# Mutating a minibinder against a DUF2442 protein

The starting design is a 91-residue minibinder that rests its second and third helices against a DUF2442 domain-containing protein from Aggregatilinea. The target sequence may represent just one domain of that protein.

Starting design: NRHILAILERQIRVLQQYVSQHNNPRLQKKYDYLFLLFQRIRVVINEMEDNEDDEEMLEQMVEHYRKILQSIIQYIRQQGGDDEELIRVLQ

Target: MIGRIKKRDEPVAVDLSNGRVAITLRDGRIVSMPISFFTWLDKATPEQQANFEIYPDEIFWPDLEDGIDMYAFITGTWAKKRNVSEVG

Folding the sequences together gives this model.
Amino acid sequence: MIGRIKKRDEPVAVDLSNGRVAITLRDGRIVSMPISFFTWLDKATPEQQANFEIYPDEIFWPDLEDGIDMYAFITGTWAKKRNVSEVG
Amino acid sequence: NRHILAILERQIRVLQQYVSQHNNPRLQKKYDYLFLLFQRIRVVINEMEDNEDDEEMLEQMVEHYRKILQSIIQYIRQQGGDDEELIRVLQ
Repeated sequence: MIGRIKKRDEPVAVDLSNGRVAITLRDGRIVSMPISFFTWLDKATPEQQANFEIYPDEIFWPDLEDGIDMYAFITGTWAKKRNVSEVG
Repeated sequence: NRHILAILERQIRVLQQYVSQHNNPRLQKKYDYLFLLFQRIRVVINEMEDNEDDEEMLEQMVEHYRKILQSIIQYIRQQGGDDEELIRVLQ
């Protein structure tokens, strides 16, 4: 875990059309990535993709038990997967 | 807020012990996600200022953590491996 986002960066909407994950931020900016970057999401059914929850720091997909970290999404600082103690 | 962090730390430690003693990849994945949420909460608690926006953010993050924790508890119960003491500490 590398940091926290500001109020202006909080997500307010998610659009998965056109092969991209487009997230609208509180200040009106839209940040997007190809959905293929999130292979776990890309391979899901449309119904599973549509079932997301917006949290201040994350978009979470309950059916997939995975999510998109907003800090990493905005900054491009995706953490490598290691053990759970890495951030400690 | 420091008392919130202490509660979550205890839950994480108890759950980590349980998960480490069971060879269950699905349970491990669920725990890894809960731990990630805990780490995010810890960062917010350590950095937050005394204002309404930070309090609202923390409240929503803790709500999310608790929903995931309840999902893990239910999964453990379904596996027939629940311990009354374990469940009581986690709740």

Nothing here is measured in a laboratory: every structure and every outcome is computed.

Helix 2 of the binder faces an acidic surface. Its Lys30 forms a salt bridge with target Glu65, and its Arg40 pairs with target Glu58 and Asp69. Between them, Tyr33 hydrogen-bonds to target Glu58 and lies against target Phe60.

On helix 3, binder Asp54 and Glu56 pair with target Arg4 and Lys7, respectively. Binder Met57, Gln60, Met61, His64 and Ile68 cover target Tyr55, Pro56, Asp57 and Phe60. Each candidate below adds one mutation to the incumbent, the best design so far, and is compared with it.

## p.Tyr33Ser

Carrying p.Tyr33Ser, the binder is unchanged in predicted binding relative to the incumbent. Serine gives up the hydrogen bond to target Glu58 and the ring's packing against Glu58 and Phe60, and only grazes target Glu65. Binder Ile68 also leaves Phe60. New contacts may compensate, since binder Arg40 now pairs with target Asp57 and binder Met57 reaches target Glu10. The mutation is not kept.

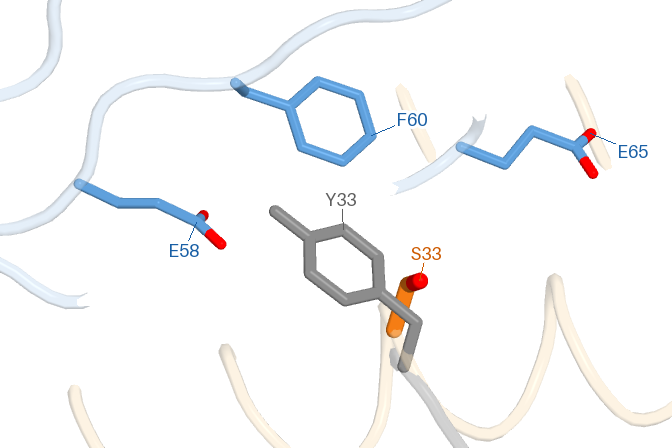
The p.Tyr33Ser site, with the old side chain in gray, the new one in orange, and target Glu58, Phe60 and Glu65 in blue. Dashes in these pictures mark polar contacts in a single prediction; a bond that most other predictions lack is treated as absent in the text.

## p.Gln39Val

With p.Gln39Val, the candidate is predicted to perform like the incumbent. Glutamine at this helix 2 position has no lasting contact with the target, whereas valine settles against target Ile2. The two aliphatic side chains are chemically compatible, but their contact brings no evident gain, and Gln39 stays.

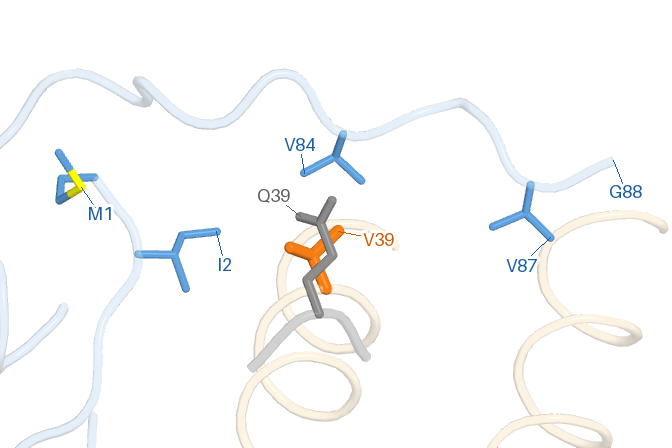
The p.Gln39Val site with target Met1, Ile2, Val84, Val87 and Gly88.

## p.Arg40Thr

The p.Arg40Thr variant is expected to show weaker binding than the incumbent. Arginine's long, positive side chain forms salt bridges with target Glu58 and Asp69, while the short, neutral threonine merely brushes target Ile2 and Asp57. Binder Leu36 gains packing against target Ile2, and binder His64 against target Glu58, but these apparently cannot replace the charge pairing. Arg40 is retained.

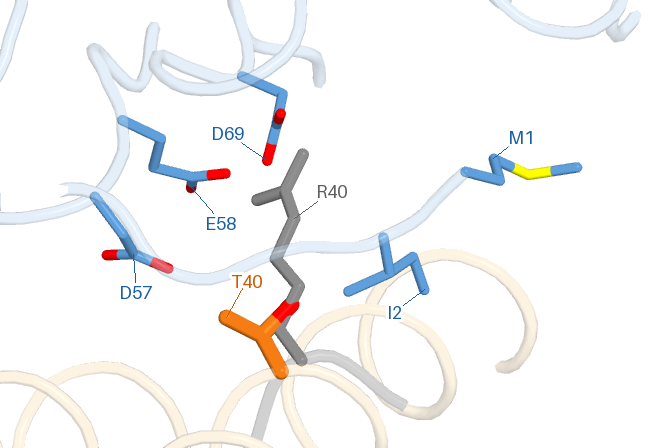
The p.Arg40Thr site with target Ile2, Asp57, Glu58 and Asp69.

## p.Lys30Met

Next comes p.Lys30Met, which gives a looser predicted binder than the incumbent. Methionine is nearly as long as lysine but uncharged, and the salt bridge with target Glu65 dwindles to a glancing contact. The comparison suggests that charge, more than reach, is what Lys30 contributes. The lysine stays.

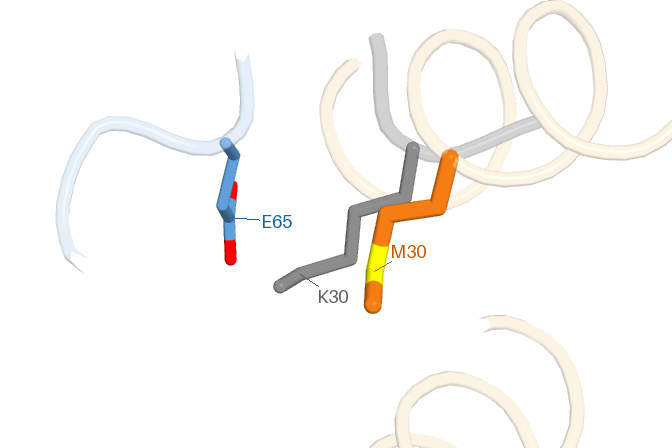
The p.Lys30Met site with target Glu65.

## p.Val44Ile

Carrying p.Val44Ile, the binder is impaired in predicted binding relative to the incumbent. Both side chains at this helix 2 position only skim target Arg4, so the local contacts do not explain the loss. The binder does shift on the target, which may mean that even one extra carbon is hard to accommodate. Val44 remains.

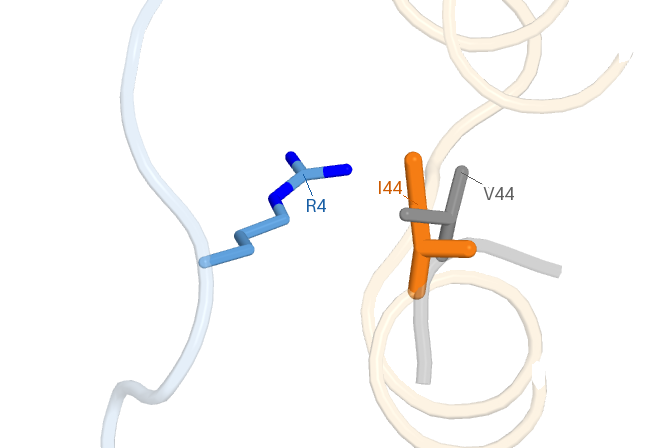
The p.Val44Ile site with target Arg4.

## p.Phe35Arg

When p.Phe35Arg is modelled, the candidate performs like the incumbent. Phe35, on helix 2, makes no sustained target contact, and arginine comes just within reach of target Glu86 without forming a salt bridge. Merely bringing opposite charges near each other seems insufficient, and the mutation is set aside.

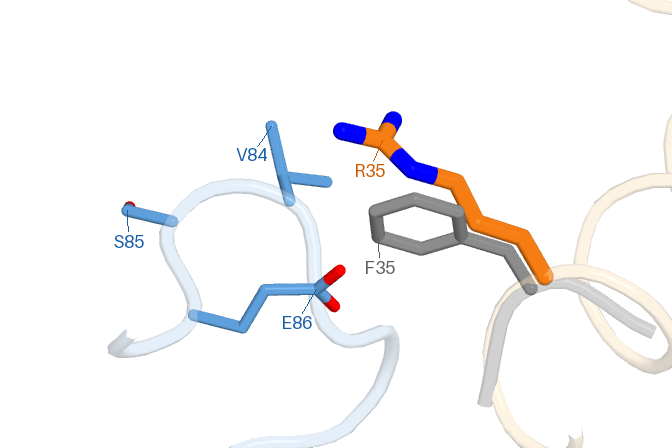
The p.Phe35Arg site with target Val84, Ser85 and Glu86.

## p.Tyr33Thr

The p.Tyr33Thr variant is predicted to bind on par with the incumbent. Threonine loses the hydrogen bond to target Glu58, but still lies against target Phe60 and hydrogen-bonds to the backbone of target Glu65. Binder Lys29 also meets Glu65, and binder Arg40 adds a salt bridge with target Asp57. As with serine, a small hydroxyl-bearing residue seems to exchange one workable arrangement for another. The incumbent stands.

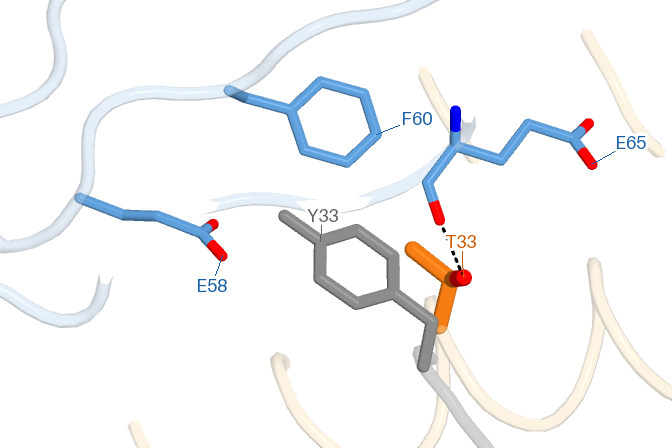
The p.Tyr33Thr site with target Glu58, Phe60 and Glu65.

## p.Leu37Glu

The mutation under test is p.Leu37Glu, and the resulting candidate is computed to bind more loosely than the incumbent. Leu37, on helix 2, makes only marginal contact with target Glu58. Glutamate puts a negative charge beside both Asp57 and Glu58 of the target, so repulsion is the likely cause. Binder Ile68 also loses target Phe60, and a new salt bridge from binder Arg40 to Asp57 does not rescue the candidate, which is dropped.

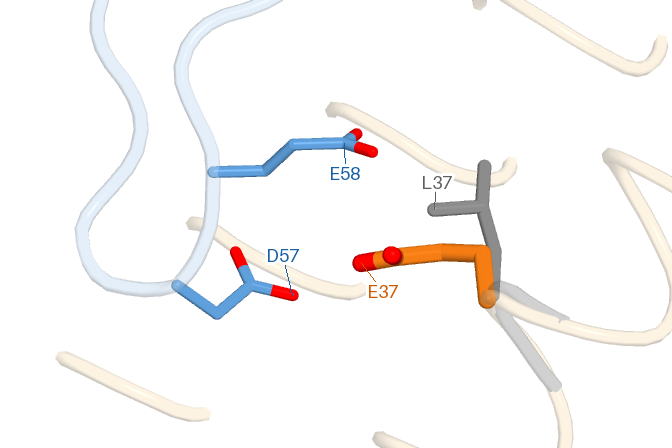
The p.Leu37Glu site with target Asp57 and Glu58.

## p.Val43Phe

Carrying p.Val43Phe, the binder is improved in predicted binding over the incumbent. Valine at this helix 2 position scarcely reaches target Arg4, whereas phenylalanine lies across target Ile2, Gly3 and Arg4. The larger ring probably fills space beside the target's N-terminal segment, where glycine's lack of a side chain allows a close approach. This candidate becomes the incumbent.

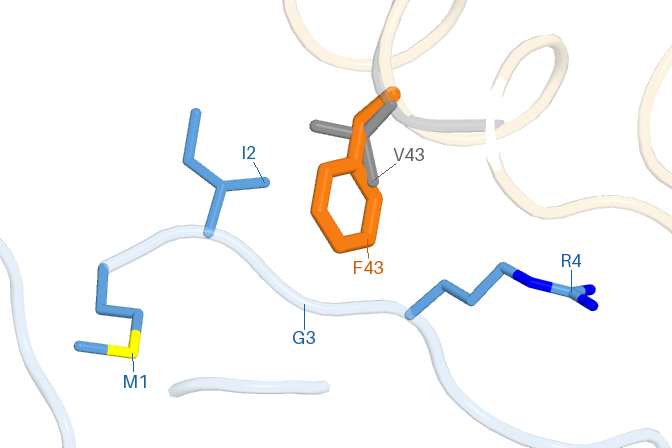
The p.Val43Phe site with target Met1, Ile2, Gly3 and Arg4.

## p.Val44Phe

With p.Val44Phe, the candidate is predicted to underperform the incumbent. In the design carrying Phe43, binder Val44 rests against target Arg4. Phenylalanine at position 44 holds no stable target contact, although binder Glu47 gains a backbone hydrogen bond with Arg4. Together with the isoleucine result, this suggests that the position tolerates little added bulk. Val44 is kept.

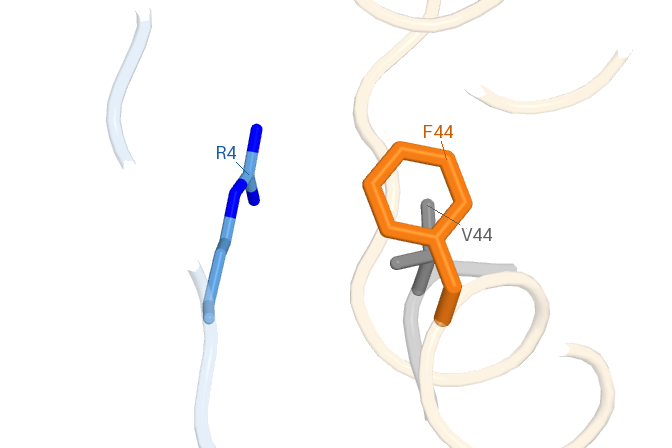
The p.Val44Phe site with target Arg4.

## p.Asp32Gln

The p.Asp32Gln variant is expected to bind about as well as the incumbent. Neither residue at this helix 2 position engages the target consistently. Removing a negative charge from the helix that faces the acidic surface therefore seems of little use when the side chain has no partner. Asp32 stays.

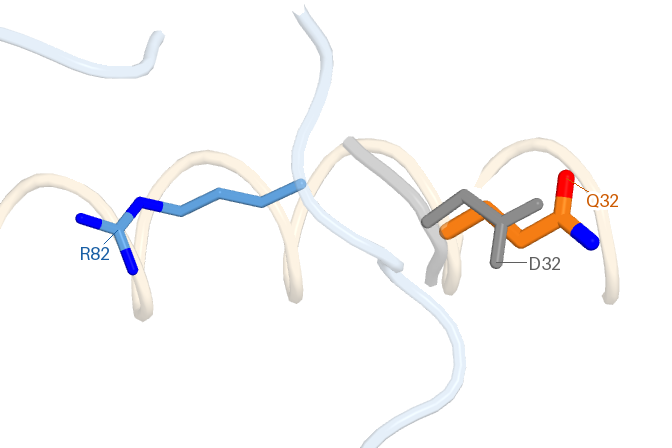
The p.Asp32Gln site with target Arg82.

## p.Tyr33Ala

Here the mutation is p.Tyr33Ala, and the result is a looser predicted binder than the incumbent. Alanine abandons target Glu58 and Phe60 and finds no other partner. Binder Arg40 again picks up target Asp57, so that salt bridge does not always offset the loss of tyrosine. Alanine may suffer for lacking the hydroxyl of serine and threonine, though those were tested before Phe43 was present. The mutation is discarded.

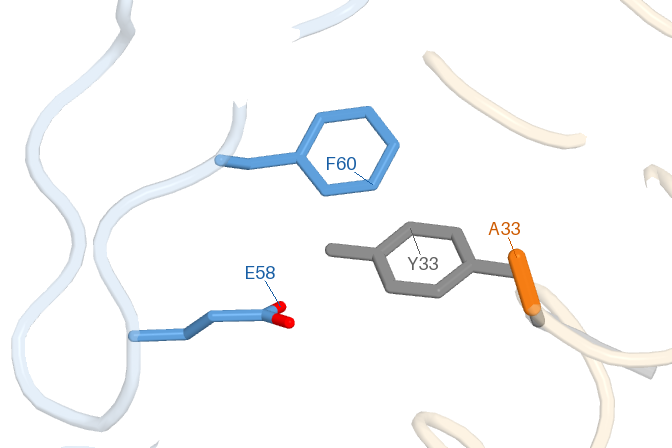
The p.Tyr33Ala site with target Glu58 and Phe60.

## p.Gln39Arg

Carrying p.Gln39Arg, the binder shows no change in computed binding from the incumbent. Arginine leans on target Ile2, as valine did, and its charge finds no salt bridge. Such different residues giving the same result suggest that position 39 has little influence. The glutamine remains.

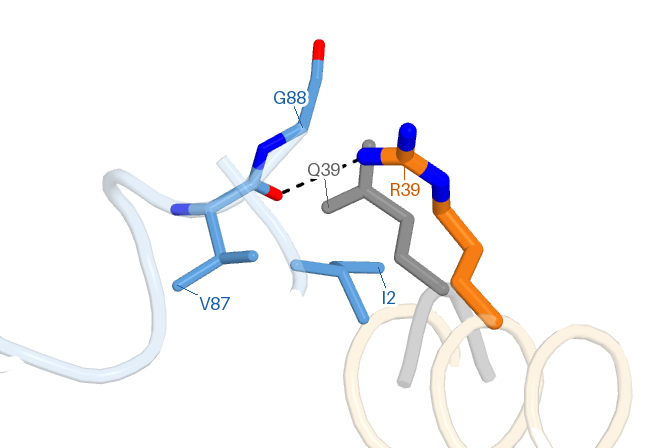
The p.Gln39Arg site with target Ile2, Val87 and Gly88.

## p.Lys67Arg

When p.Lys67Arg is modelled, the candidate matches the incumbent. Lys67, on helix 3, forms a salt bridge with target Glu53 and a hydrogen bond to target Tyr55, while arginine keeps only a faint contact with Tyr55. Either those interactions contribute little, or a new backbone hydrogen bond between binder Glu47 and target Arg4 balances their loss. Lys67 is retained.

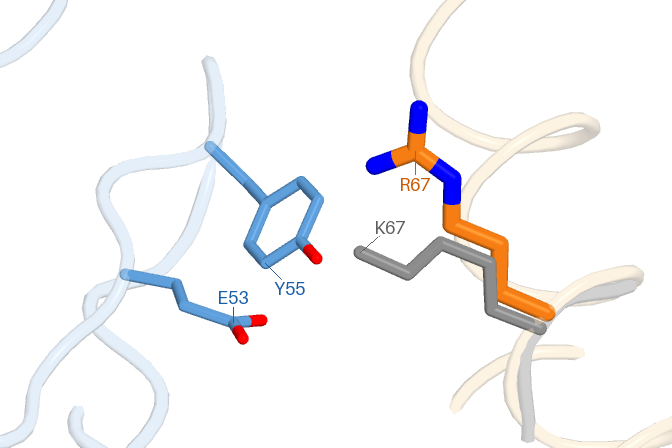
The p.Lys67Arg site with target Glu53 and Tyr55.

## p.Lys29Leu

The p.Lys29Leu variant is predicted to show weaker binding than the incumbent. Lys29, on helix 2, lightly touches target Leu64 and Glu65, and leucine makes no lasting contact. Its neighbors rearrange: binder Arg26 gains a salt bridge with Glu65, while binder Lys30 stops packing against it. These small changes do not clearly explain the result, but lysine may help through longer-range attraction to the acidic surface. Lys29 stays.

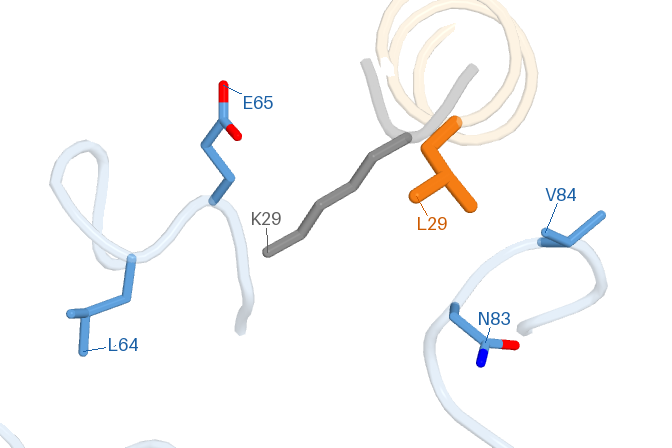
The p.Lys29Leu site with target Leu64, Glu65, Asn83 and Val84.

## p.Tyr33Glu

The mutation evaluated is p.Tyr33Glu, and the candidate is expected to hold the target more loosely than the incumbent does. Glutamate still lies against target Phe60, but it replaces a hydrogen bond to target Glu58 with a nearby like charge. That repulsion probably outweighs the salt bridge that binder Arg40 gains with target Asp57. The incumbent is unchanged.

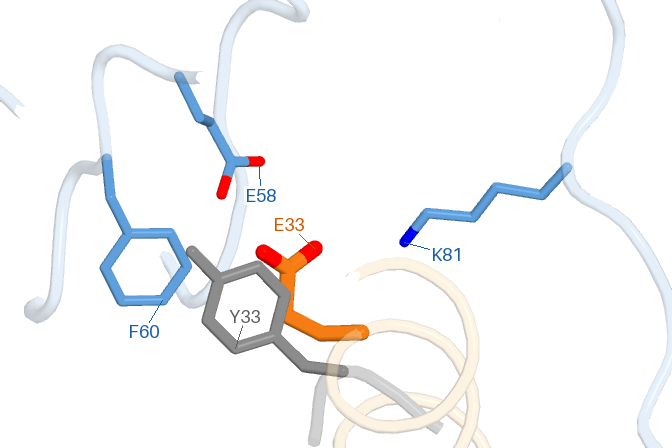
The p.Tyr33Glu site with target Glu58, Phe60 and Lys81.

## p.Tyr33His

Carrying p.Tyr33His, the binder improves on the incumbent in predicted binding. Histidine preserves the hydrogen bond to target Glu58 and the packing against Glu58 and Phe60. Elsewhere, binder Gln39 meets target Ile2 and binder Arg40 pairs with target Asp57, while binder Lys30 loses its packing against target Glu65.

Every replacement tried at position 33 lets Arg40 reach Asp57, but only histidine also keeps tyrosine's contacts. Its smaller polar ring plausibly allows both at once. This candidate, with His33 and Phe43, becomes the incumbent.

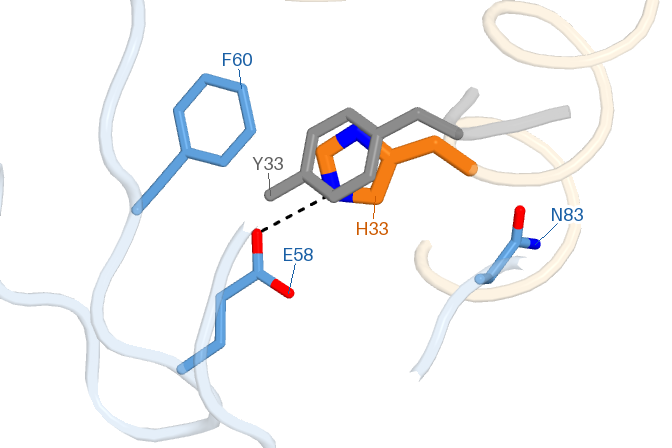
The p.Tyr33His site with target Glu58, Phe60 and Asn83.

## p.Leu37Arg

With p.Leu37Arg, the candidate is predicted to outperform the incumbent. Leucine only grazes target Asp57 and Glu58. Arginine forms salt bridges with both and with target Asp69, hydrogen-bonds to the Asp57 backbone and lies along Glu58. Binder Arg40 releases Asp57 and settles against target Tyr71, binder Lys29 pairs with target Asp66, and binder Leu36 meets Asp69, while binder Gln39 leaves target Ile2.

Glutamate at position 37 had the opposite effect, which points to charge complementarity as the reason. The mutation is carried forward.

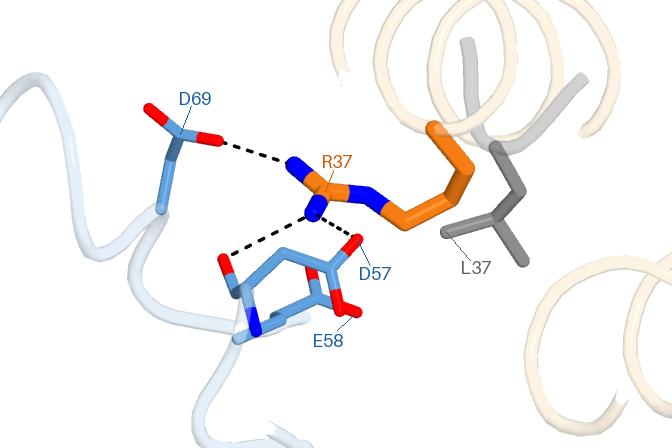
The p.Leu37Arg site with target Asp57, Glu58 and Asp69.

## p.Tyr33His, p.Leu37Arg and p.Val43Phe together

The best design overall carries these three helix 2 mutations. Its predicted binding is far better than that of the starting design, and its interface is modelled with confidence.

Final design: NRHILAILERQIRVLQQYVSQHNNPRLQKKYDHLFLRFQRIRFVINEMEDNEDDEEMLEQMVEHYRKILQSIIQYIRQQGGDDEELIRVLQ

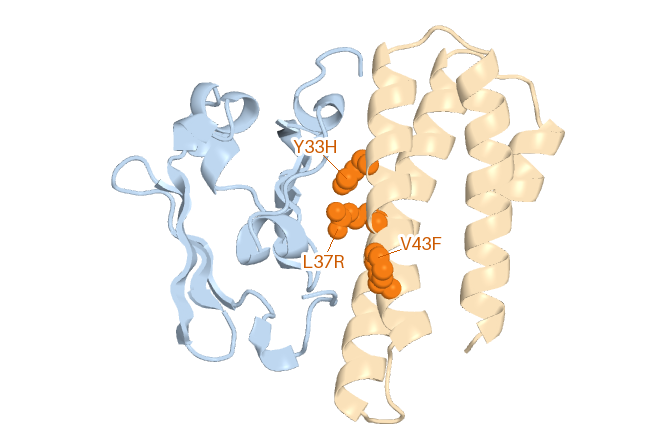
The whole final complex, with the target in pale blue, the binder in pale orange and the side chains that differ from the start as orange spheres.

## What this target wants from a binder

The predictions favor a positively charged face on helix 2. Binder Arg26 and Lys30 pair with target Glu65, binder Lys29 with target Asp66, and binder Arg40 with target Asp69, while binder Arg37 engages the target's cluster of Asp57, Glu58 and Asp69. Position 33 does best with histidine, a compact ring that can hydrogen-bond to target Glu58 while touching target Phe60.

Near the target's N-terminus, the predictions favor phenylalanine at binder position 43, although its packing is not among the final model's main contacts, and the small valine at position 44. Helix 3 supplies acidic Asp54 and Glu56 for target Arg4 and Lys7, plus packing from Met57, Gln60, Met61 and His64. No mutation tests these helix 3 residues, so their roles rest on the modelled structure alone.

The predictions argue against acidic residues at binder positions 33 and 37, alanine at 33, added bulk at 44, and loss of positive charge at 29, 30 or 40. The mutations tried at 32, 35, 39 and 67 make little predicted difference.